# Fitting a nanobody to methionine–tRNA ligase

How does a binder grip a surface made mostly of charged and polar side chains, which water already solvates well? This site on methionine–tRNA ligase poses that problem, offering only a few hydrophobic residues across its strands, loops and short helical stretch.

Target sequence: MACGSLGYVTIGDFERLDIRVGRVVSVERVPRAKSLYRIKVDIGGGVIRQTIAGLVGHYAQEELQGKKVVFLANLKPKRFMGQVSEGMLLAAEAEGKVALLTIDRDVPEGSRVR

Starting nanobody (VHH): QVQLQESGGGLVQAGGSLRLSCAASGNSFDLKLMGWYRQAPGKEREFVAAITDDGRSYYADSVKGRFTISRDNAKNTVYLQMNSLKPEDTAVYYCASLVSKYWGQGTQVTVSS

In silico complex, binder last:
């Protein structure tokens, strides 16, 4: 998600983002958090990234498990409630609704988004 | 379509072991990610373990080190070996095809103290 200045970006700026198709392989509630899941995503080649996402109430765990997702893999890691987040799921948000981006045709985990 | 049939549940003493089996049929895409969920009375259904068709496994923190998921692709069967069982593990255990969201009927596991 863009923050700050809304000036133009170059194609080179965009290409620094490591955005991949991934698959959700595990989903757990974060202890003591009301709205957070700890989600592990296969981003290709057996590489797993963990992310912390505020999706409780928007998606059931069963709905997320196995889902193809769009994942930003080179976001600086951050801690939330003692859990490490190593990237983020791309989503659209409007009027309190959150909708995860997915892929409309099947491609392997690890496929680059460009 | 996927068909799933669990077996191996039962009553066991705390500290004991059980092995659950799930016989699955379906195309390889639908069986690509298989797993187990469980539901205790009055609680949400929760993730236990998952395994990919190439053998990578994932576990909930509450069962890691005690439970082992495995699969035999020749028999389309997924297993859950449950060791060091605790009363807190008492639940109905469901086998699932997680890509295509098919669920088995569930098998009861009861761990007595």
């Amino acid at each position: 998600m863009a923050c700050g200045s809304l000036g133009y970006v170059t194609i080179g700026d965009f290409e620094r983002l490591d955005i991949r198709v991934g698959r959700v392989v595990s989903v757990e509630r974060v202890p003591r958090a009301k709205s957070l899941y700890r989600i592990k995503v296969d981003i290709g080649g057996g590489v797993i990234r963990q992310t912390i996402a505020g999706l409780v109430g928007h998606y059931a765990q069963e709905e997320l498990q196995g889902k193809k997702v769009v994942f930003l893999a080179n976001l600086k890691p951050k801690r939330f409630m003692g859990q490490v987040s190593e990237g983020m799921l791309l989503a659209a948000e409007a009027e309190g609704k959150v909708a995860l981006l997915t892929i409309d045709r099947d491609v392997p985990e690890g496929s680059r988004v460009r | 379509q996927v068909q799933l049939q669990e077996s191996g549940g039962g009553l066991v003493q705390a500290g004991g072991s059980l092995r659950l089996s799930c016989a699955a049929s379906g195309n390889s895409f639908d069986l690509k990610l298989m797993g187990w969920y469980r539901q205790a009375p009055g609680k949400e259904r929760e993730f236990v373990a998952a395994i990919t068709d190439d053998g990578r496994s994932y576990y909930a923190d509450s069962v890691k080190g005690r439970f082992t998921i495995s699969r035999d692709n020749a028999k389309n069967t997924v297993y859950l070996q449950m060791n060091s069982l605790k009363p807190e593990d008492t639940a109905v255990y469901y086998c699932a095809s997680l890509v295509s969201k098919y669920w088995g009927q569930g098998t009861q596991v009861t761990v007595s103290s």

Residues are numbered sequentially along each chain, not by an antibody scheme, and all mutations are in the binder. Every structure and effect on binding here is a computed estimate rather than a measurement.

At the start, the binder's loops place L33 (CDR1) and Y58 (CDR2) against target V25, and L98 (CDR3) against target Q65. Framework contacts and salt bridges extend the interface.

## F29R and L33T

Problem: Is the candidate with F29R and L33T an improvement over the starting design?

Solution: No, it is predicted to be a large step backward. In CDR1, F29 grazes target D106 and L33 rests on target V25, but the mutant has no reliable placement. Shorter, more polar threonine may cover valine poorly, though either mutation could be responsible.

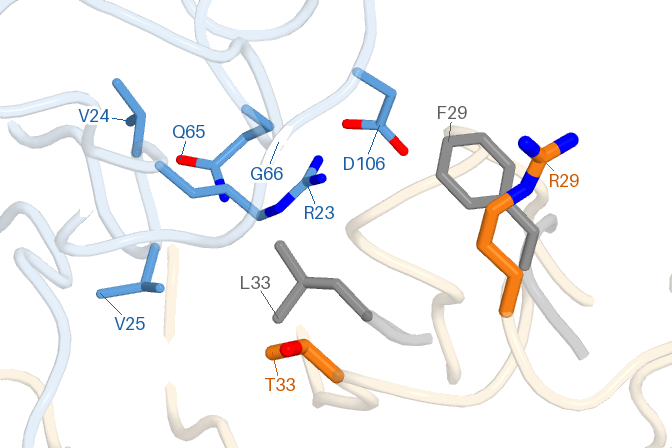
F29R and L33T, with old side chains gray, new ones orange, and target residues including V25 and D106 blue. In every panel, a dashed line is a polar contact in that particular model; only those that persist from model to model count as bonds in the text.

## L98S

Problem: Is complex formation favoured or disfavoured by L98S?

Solution: Strongly disfavoured, by prediction. L98 in CDR3 lies against target Q65, and with serine no dependable binding arrangement emerges. Serine probably offers too little surface to cover the glutamine.

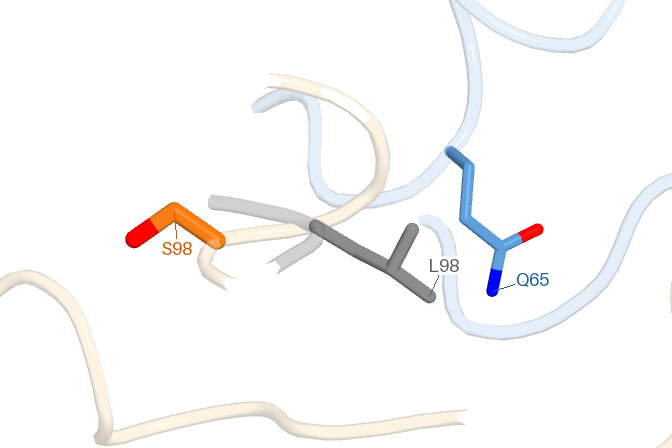
L98S beside target Q65.

## L98F

Problem: Is L98F a gain, a loss or neutral for binding?

Solution: A large predicted gain, making this the best design so far. Like leucine, F98 lies against target Q65. Elsewhere, binder Y37 gains packing and a backbone hydrogen bond with target Q61, and binder F29 settles on target D106. Binder F47 loses contact with target E28, and binder K101 its bond to the target E62 backbone. The flat ring plausibly suits glutamine's planar amide and adjusts how the nanobody sits.

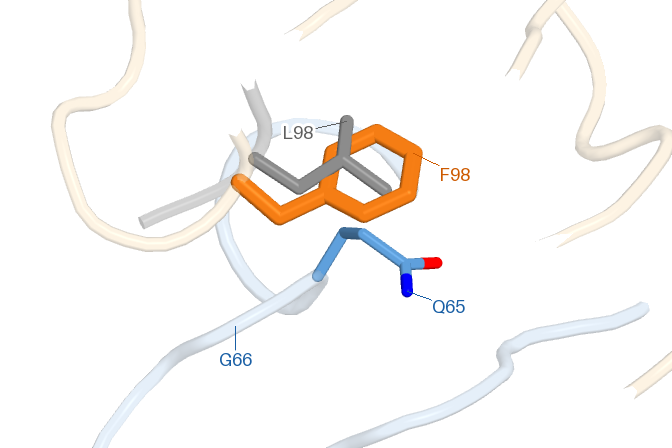
L98F with target Q65 and G66.

## K101Y

Problem: With L98F carried forward, does adding K101Y change the binder's hold?

Solution: Yes, the modelled hold is much weaker. K101 in CDR3 hydrogen-bonds to the backbone of target E63 and Q65, whereas tyrosine only brushes Q65. A flexible, positively charged lysine can probably reach backbone oxygens that a rigid ring cannot.

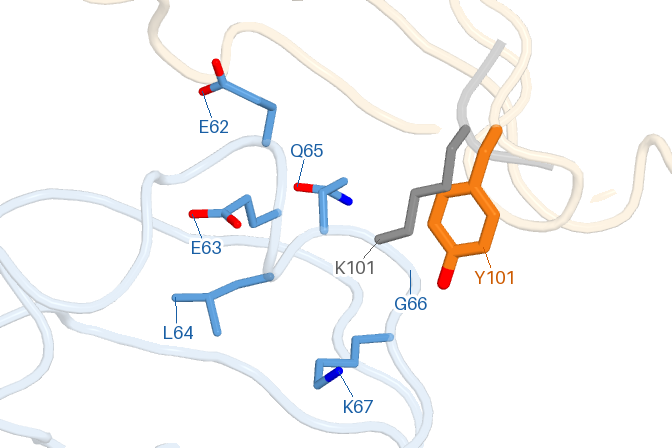
K101Y near target E62, E63 and Q65.

## Y58E and F98Y

Problem: In which direction do Y58E and F98Y shift affinity?

Solution: Sharply downward, according to the prediction. Y58 covers target V25 and I48, and F98 meets target Q65; the mutant's position is uncertain. Glutamate would bring charge onto a hydrophobic patch, and tyrosine adds a hydroxyl to accommodate, but their effects cannot be separated.

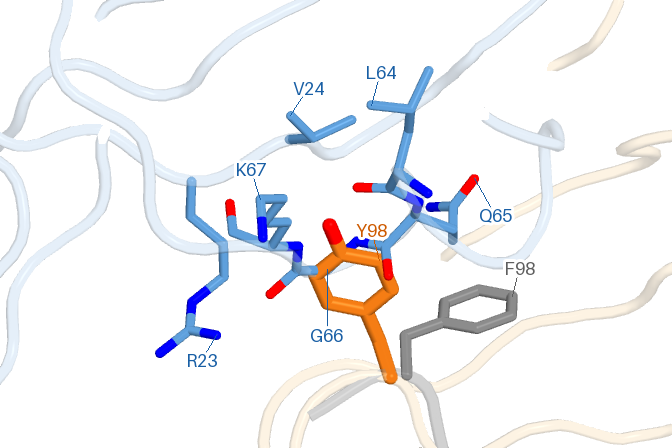
F98Y laid onto the earlier design's pose, near target R23, Q65 and G66.

## Y58R and V99A

Problem: Do Y58R and V99A improve on the best design so far?

Solution: No, predicted binding is far poorer. Beforehand, Y58 sits on target V25 and I48, while V99 in CDR3 skims target R23. Afterwards, no convincing complex forms. Arginine may suit the nonpolar patch badly, although trimming V99 could also matter.

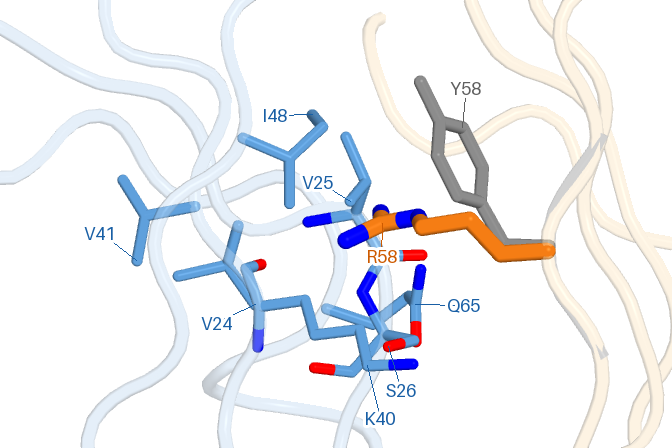
Y58R overlaid on the earlier pose, with target V25, K40 and I48.

## K101L

Problem: Does K101L favour or disfavour complex formation?

Solution: It heavily disfavours the computed complex. Leucine's side chain cannot replace lysine's hydrogen bonds to the target E63 and Q65 backbone, and the binder has no clear placement. Together with K101Y, this suggests that the amino group matters more than bulk.

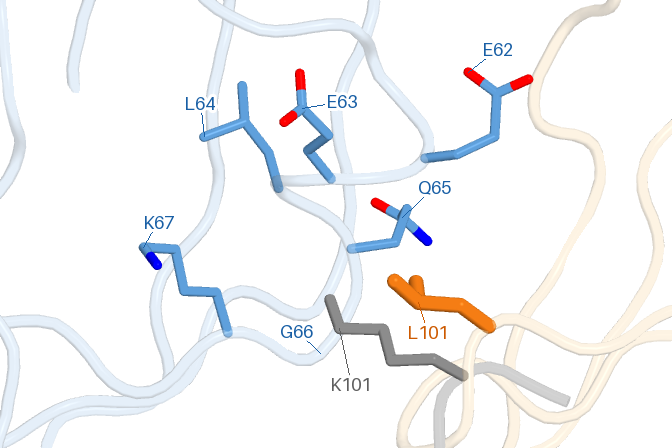
K101L beside target E63 and Q65.

## Y58I and K101N

Problem: Do Y58I and K101N amount to a gain, a loss or no change?

Solution: A large predicted loss. The ring on target V25 and I48 goes, as does the lysine bonding to target E63 and Q65, leaving the binding geometry unresolved. Asparagine can donate hydrogen bonds but may be too short; isoleucine's share of the loss is unknown.

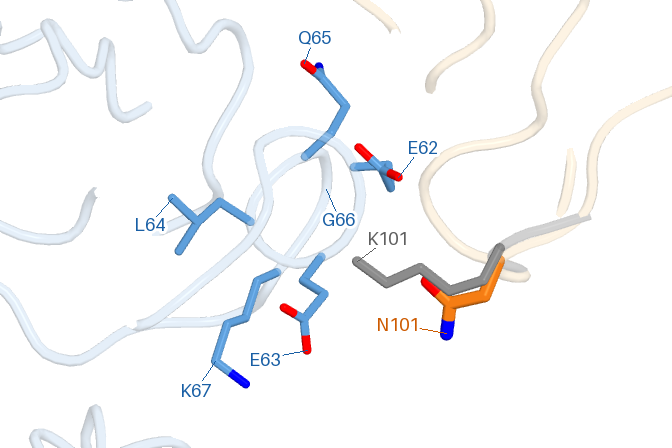
K101N placed on the earlier pose, near target E63 and Q65.

## F98M and V99Y

Problem: If we swap in F98M and V99Y, does the binder hold on any differently?

Solution: Yes, it is expected to lose much of its hold. F98 leans on target Q65 and V99 lightly touches target R23, but the new contacts cannot be assigned reliably. Methionine lacks a flat face and tyrosine may crowd CDR3, so either could contribute.

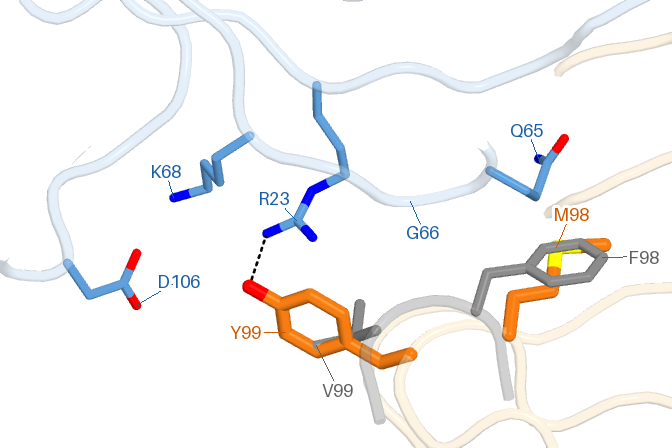
F98M and V99Y with target R23, Q65 and D106.

## F29L and Y58F

Problem: Which way do F29L and Y58F move affinity?

Solution: Upward; predicted affinity rises, and both mutations join L98F in the best design so far. L29 gives up phenylalanine's contact with target D106 and finds no stable replacement, while F58 stays on target V25 and I48. Shedding a hydroxyl may suit that hydrophobic patch, but the contacts do not explain the gain, and neither mutation is tested alone.

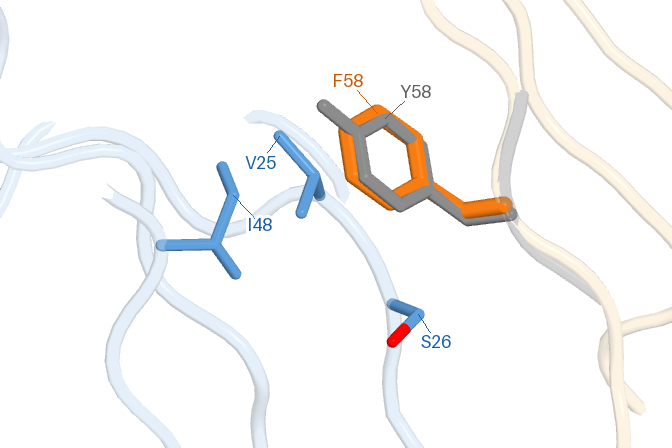
Y58F with target V25, S26 and I48.

## L33P and V99Y

Problem: Is the candidate with L33P and V99Y an improvement?

Solution: No, it is a major predicted setback. L33 contacts target V25, and V99 now rests against target R23; the mutant finds no trustworthy fit. Proline may distort CDR1, or tyrosine may be too large at position 99.

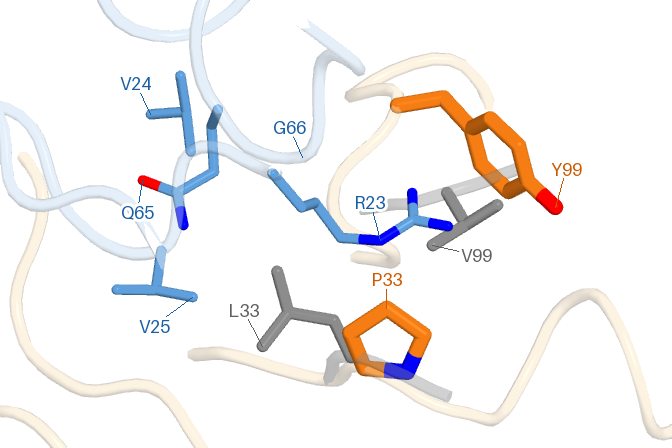
L33P and V99Y superimposed on the earlier pose, with target R23 and V25.

## R56N and F98W

Problem: Is association favoured or disfavoured by R56N and F98W?

Solution: Strongly disfavoured, as modelled. R56 in CDR2 forms a salt bridge with target D42, and F98 covers target Q65. With both changed, the binder's orientation is uncertain. Neutral asparagine cannot keep the ion pair, and tryptophan may overfill its space.

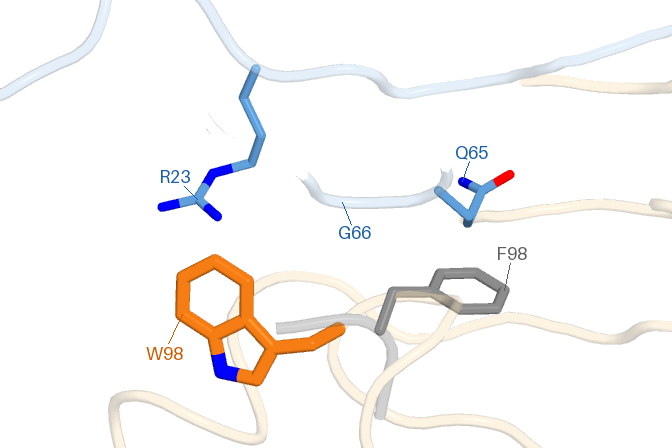
F98W laid onto the earlier pose, near target R23, Q65 and G66.

## L33P and F58Y

Problem: Should L33P with F58Y be labelled gain, loss or neutral?

Solution: Loss, by a wide computed margin. L33 and F58 share target V25, with F58 also reaching target I48, and the mutant has no well-defined fit. Since earlier designs accommodate Y58, proline is the likelier cause, though it is not isolated.

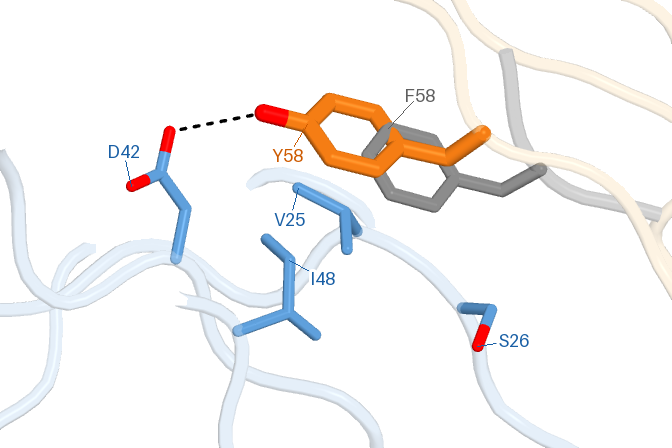
F58Y near target V25, D42 and I48.

## F58G and Y59N

Problem: Do F58G and Y59N alter the binder's grip?

Solution: Yes, the predicted grip loosens greatly. F58 covers target V25 and I48, whereas glycine makes no lasting contact. Binder position 59 only grazes target E28 with either side chain, so the missing ring at 58 seems the more probable explanation.

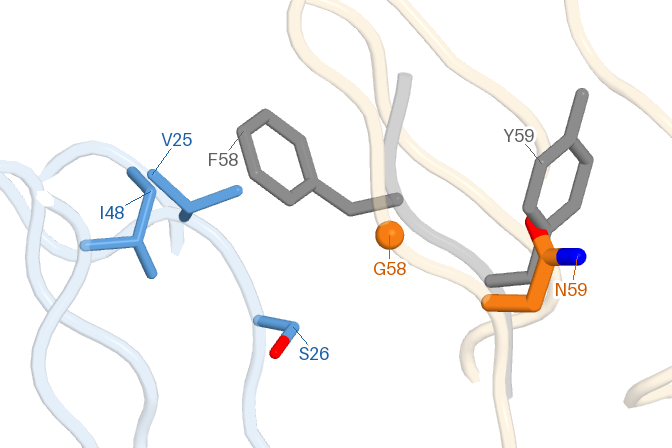
F58G and Y59N with target V25, S26 and I48.

## F98L

Problem: In which direction does F98L shift affinity?

Solution: Downward; computed affinity drops steeply. Leucine still meets target Q65, but binder Y37 stops packing against target Q61, and binder E44 loses its salt bridge to target R29. The Y37 change mirrors L98F, suggesting that the ring helps seat the framework.

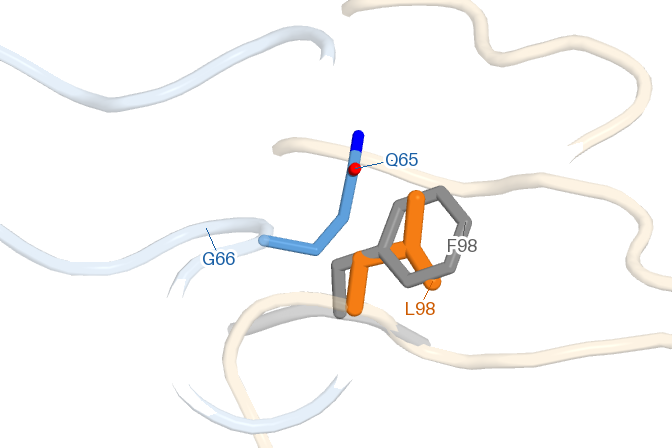
F98L beside target Q65 and G66.

## A50L and F58G

Problem: Are A50L and F58G an advance on the best design so far?

Solution: No, expected binding is far worse. In CDR2, A50 just reaches target V25 and Q65, while F58 lies on target V25 and I48. The mutant cannot be placed reliably. Leucine apparently fails to make up for the lost ring and may itself crowd the interface.

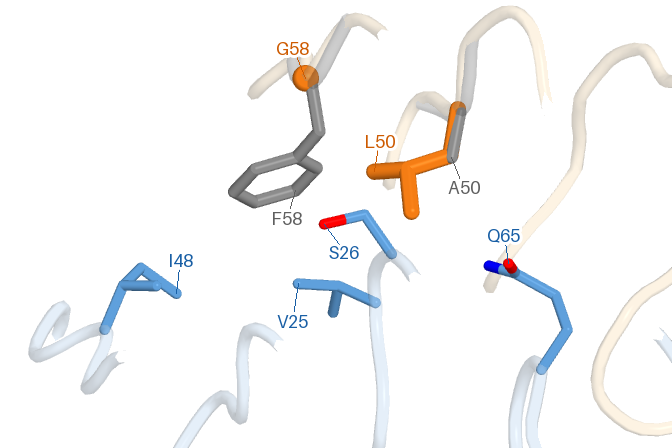
A50L and F58G overlaid on the earlier pose, with target V25, I48 and Q65.

## F98N

Problem: Does F98N favour or disfavour the complex?

Solution: It is predicted to disfavour it greatly. Asparagine keeps contact with target Q65, yet binder Y37 loses its packing against target Q61, as with leucine. Touching the glutamine seems insufficient without phenylalanine's size and shape.

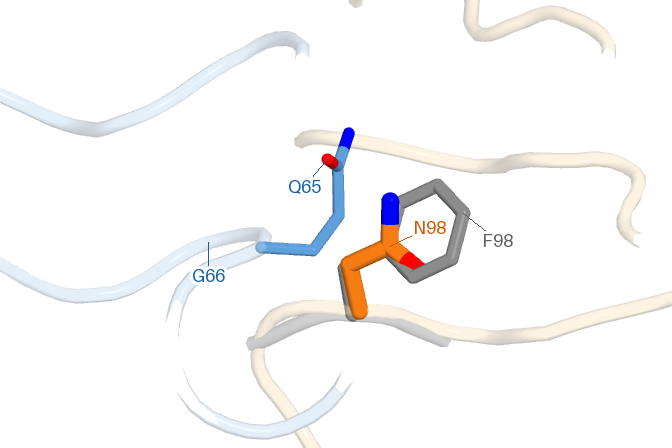
F98N with target Q65 and G66.

## What this target wants

The best design overall carries F29L, Y58F and L98F. It is predicted to bind far better than the start, with a confidently modelled interface.

Final sequence: QVQLQESGGGLVQAGGSLRLSCAASGNSLDLKLMGWYRQAPGKEREFVAAITDDGRSFYADSVKGRFTISRDNAKNTVYLQMNSLKPEDTAVYYCASFVSKYWGQGTQVTVSS

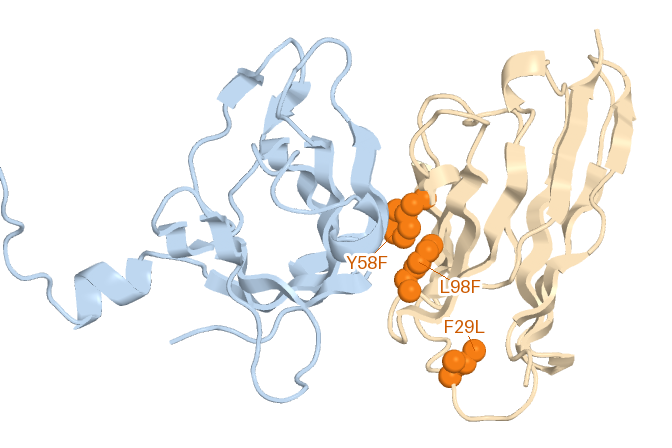
The final complex, with the target pale blue, the binder pale orange and side chains that differ from the start as orange spheres.

The predictions most clearly favour phenylalanine at binder position 98, against target Q65, and lysine at 101, bonding to the target E63 and Q65 backbone. They also favour hydrophobic cover from L33 on target V25 and from F58 on target V25 and I48, although that evidence comes from paired mutations. L29 has no demonstrated benefit of its own.

Around this core, the favoured design keeps binder Y37 against target Q61, E62 and Q65, binder F47 on target S26 and Q65, and binder W103 on target E62. Salt bridges join binder E44, R56 and D61 to target R29, D42 and R38, respectively.

The predictions argue against leucine, serine or asparagine at binder position 98, and tyrosine or leucine at 101. Paired mutations also suggest avoiding charge or glycine at 58, proline at 33 and tyrosine at 99.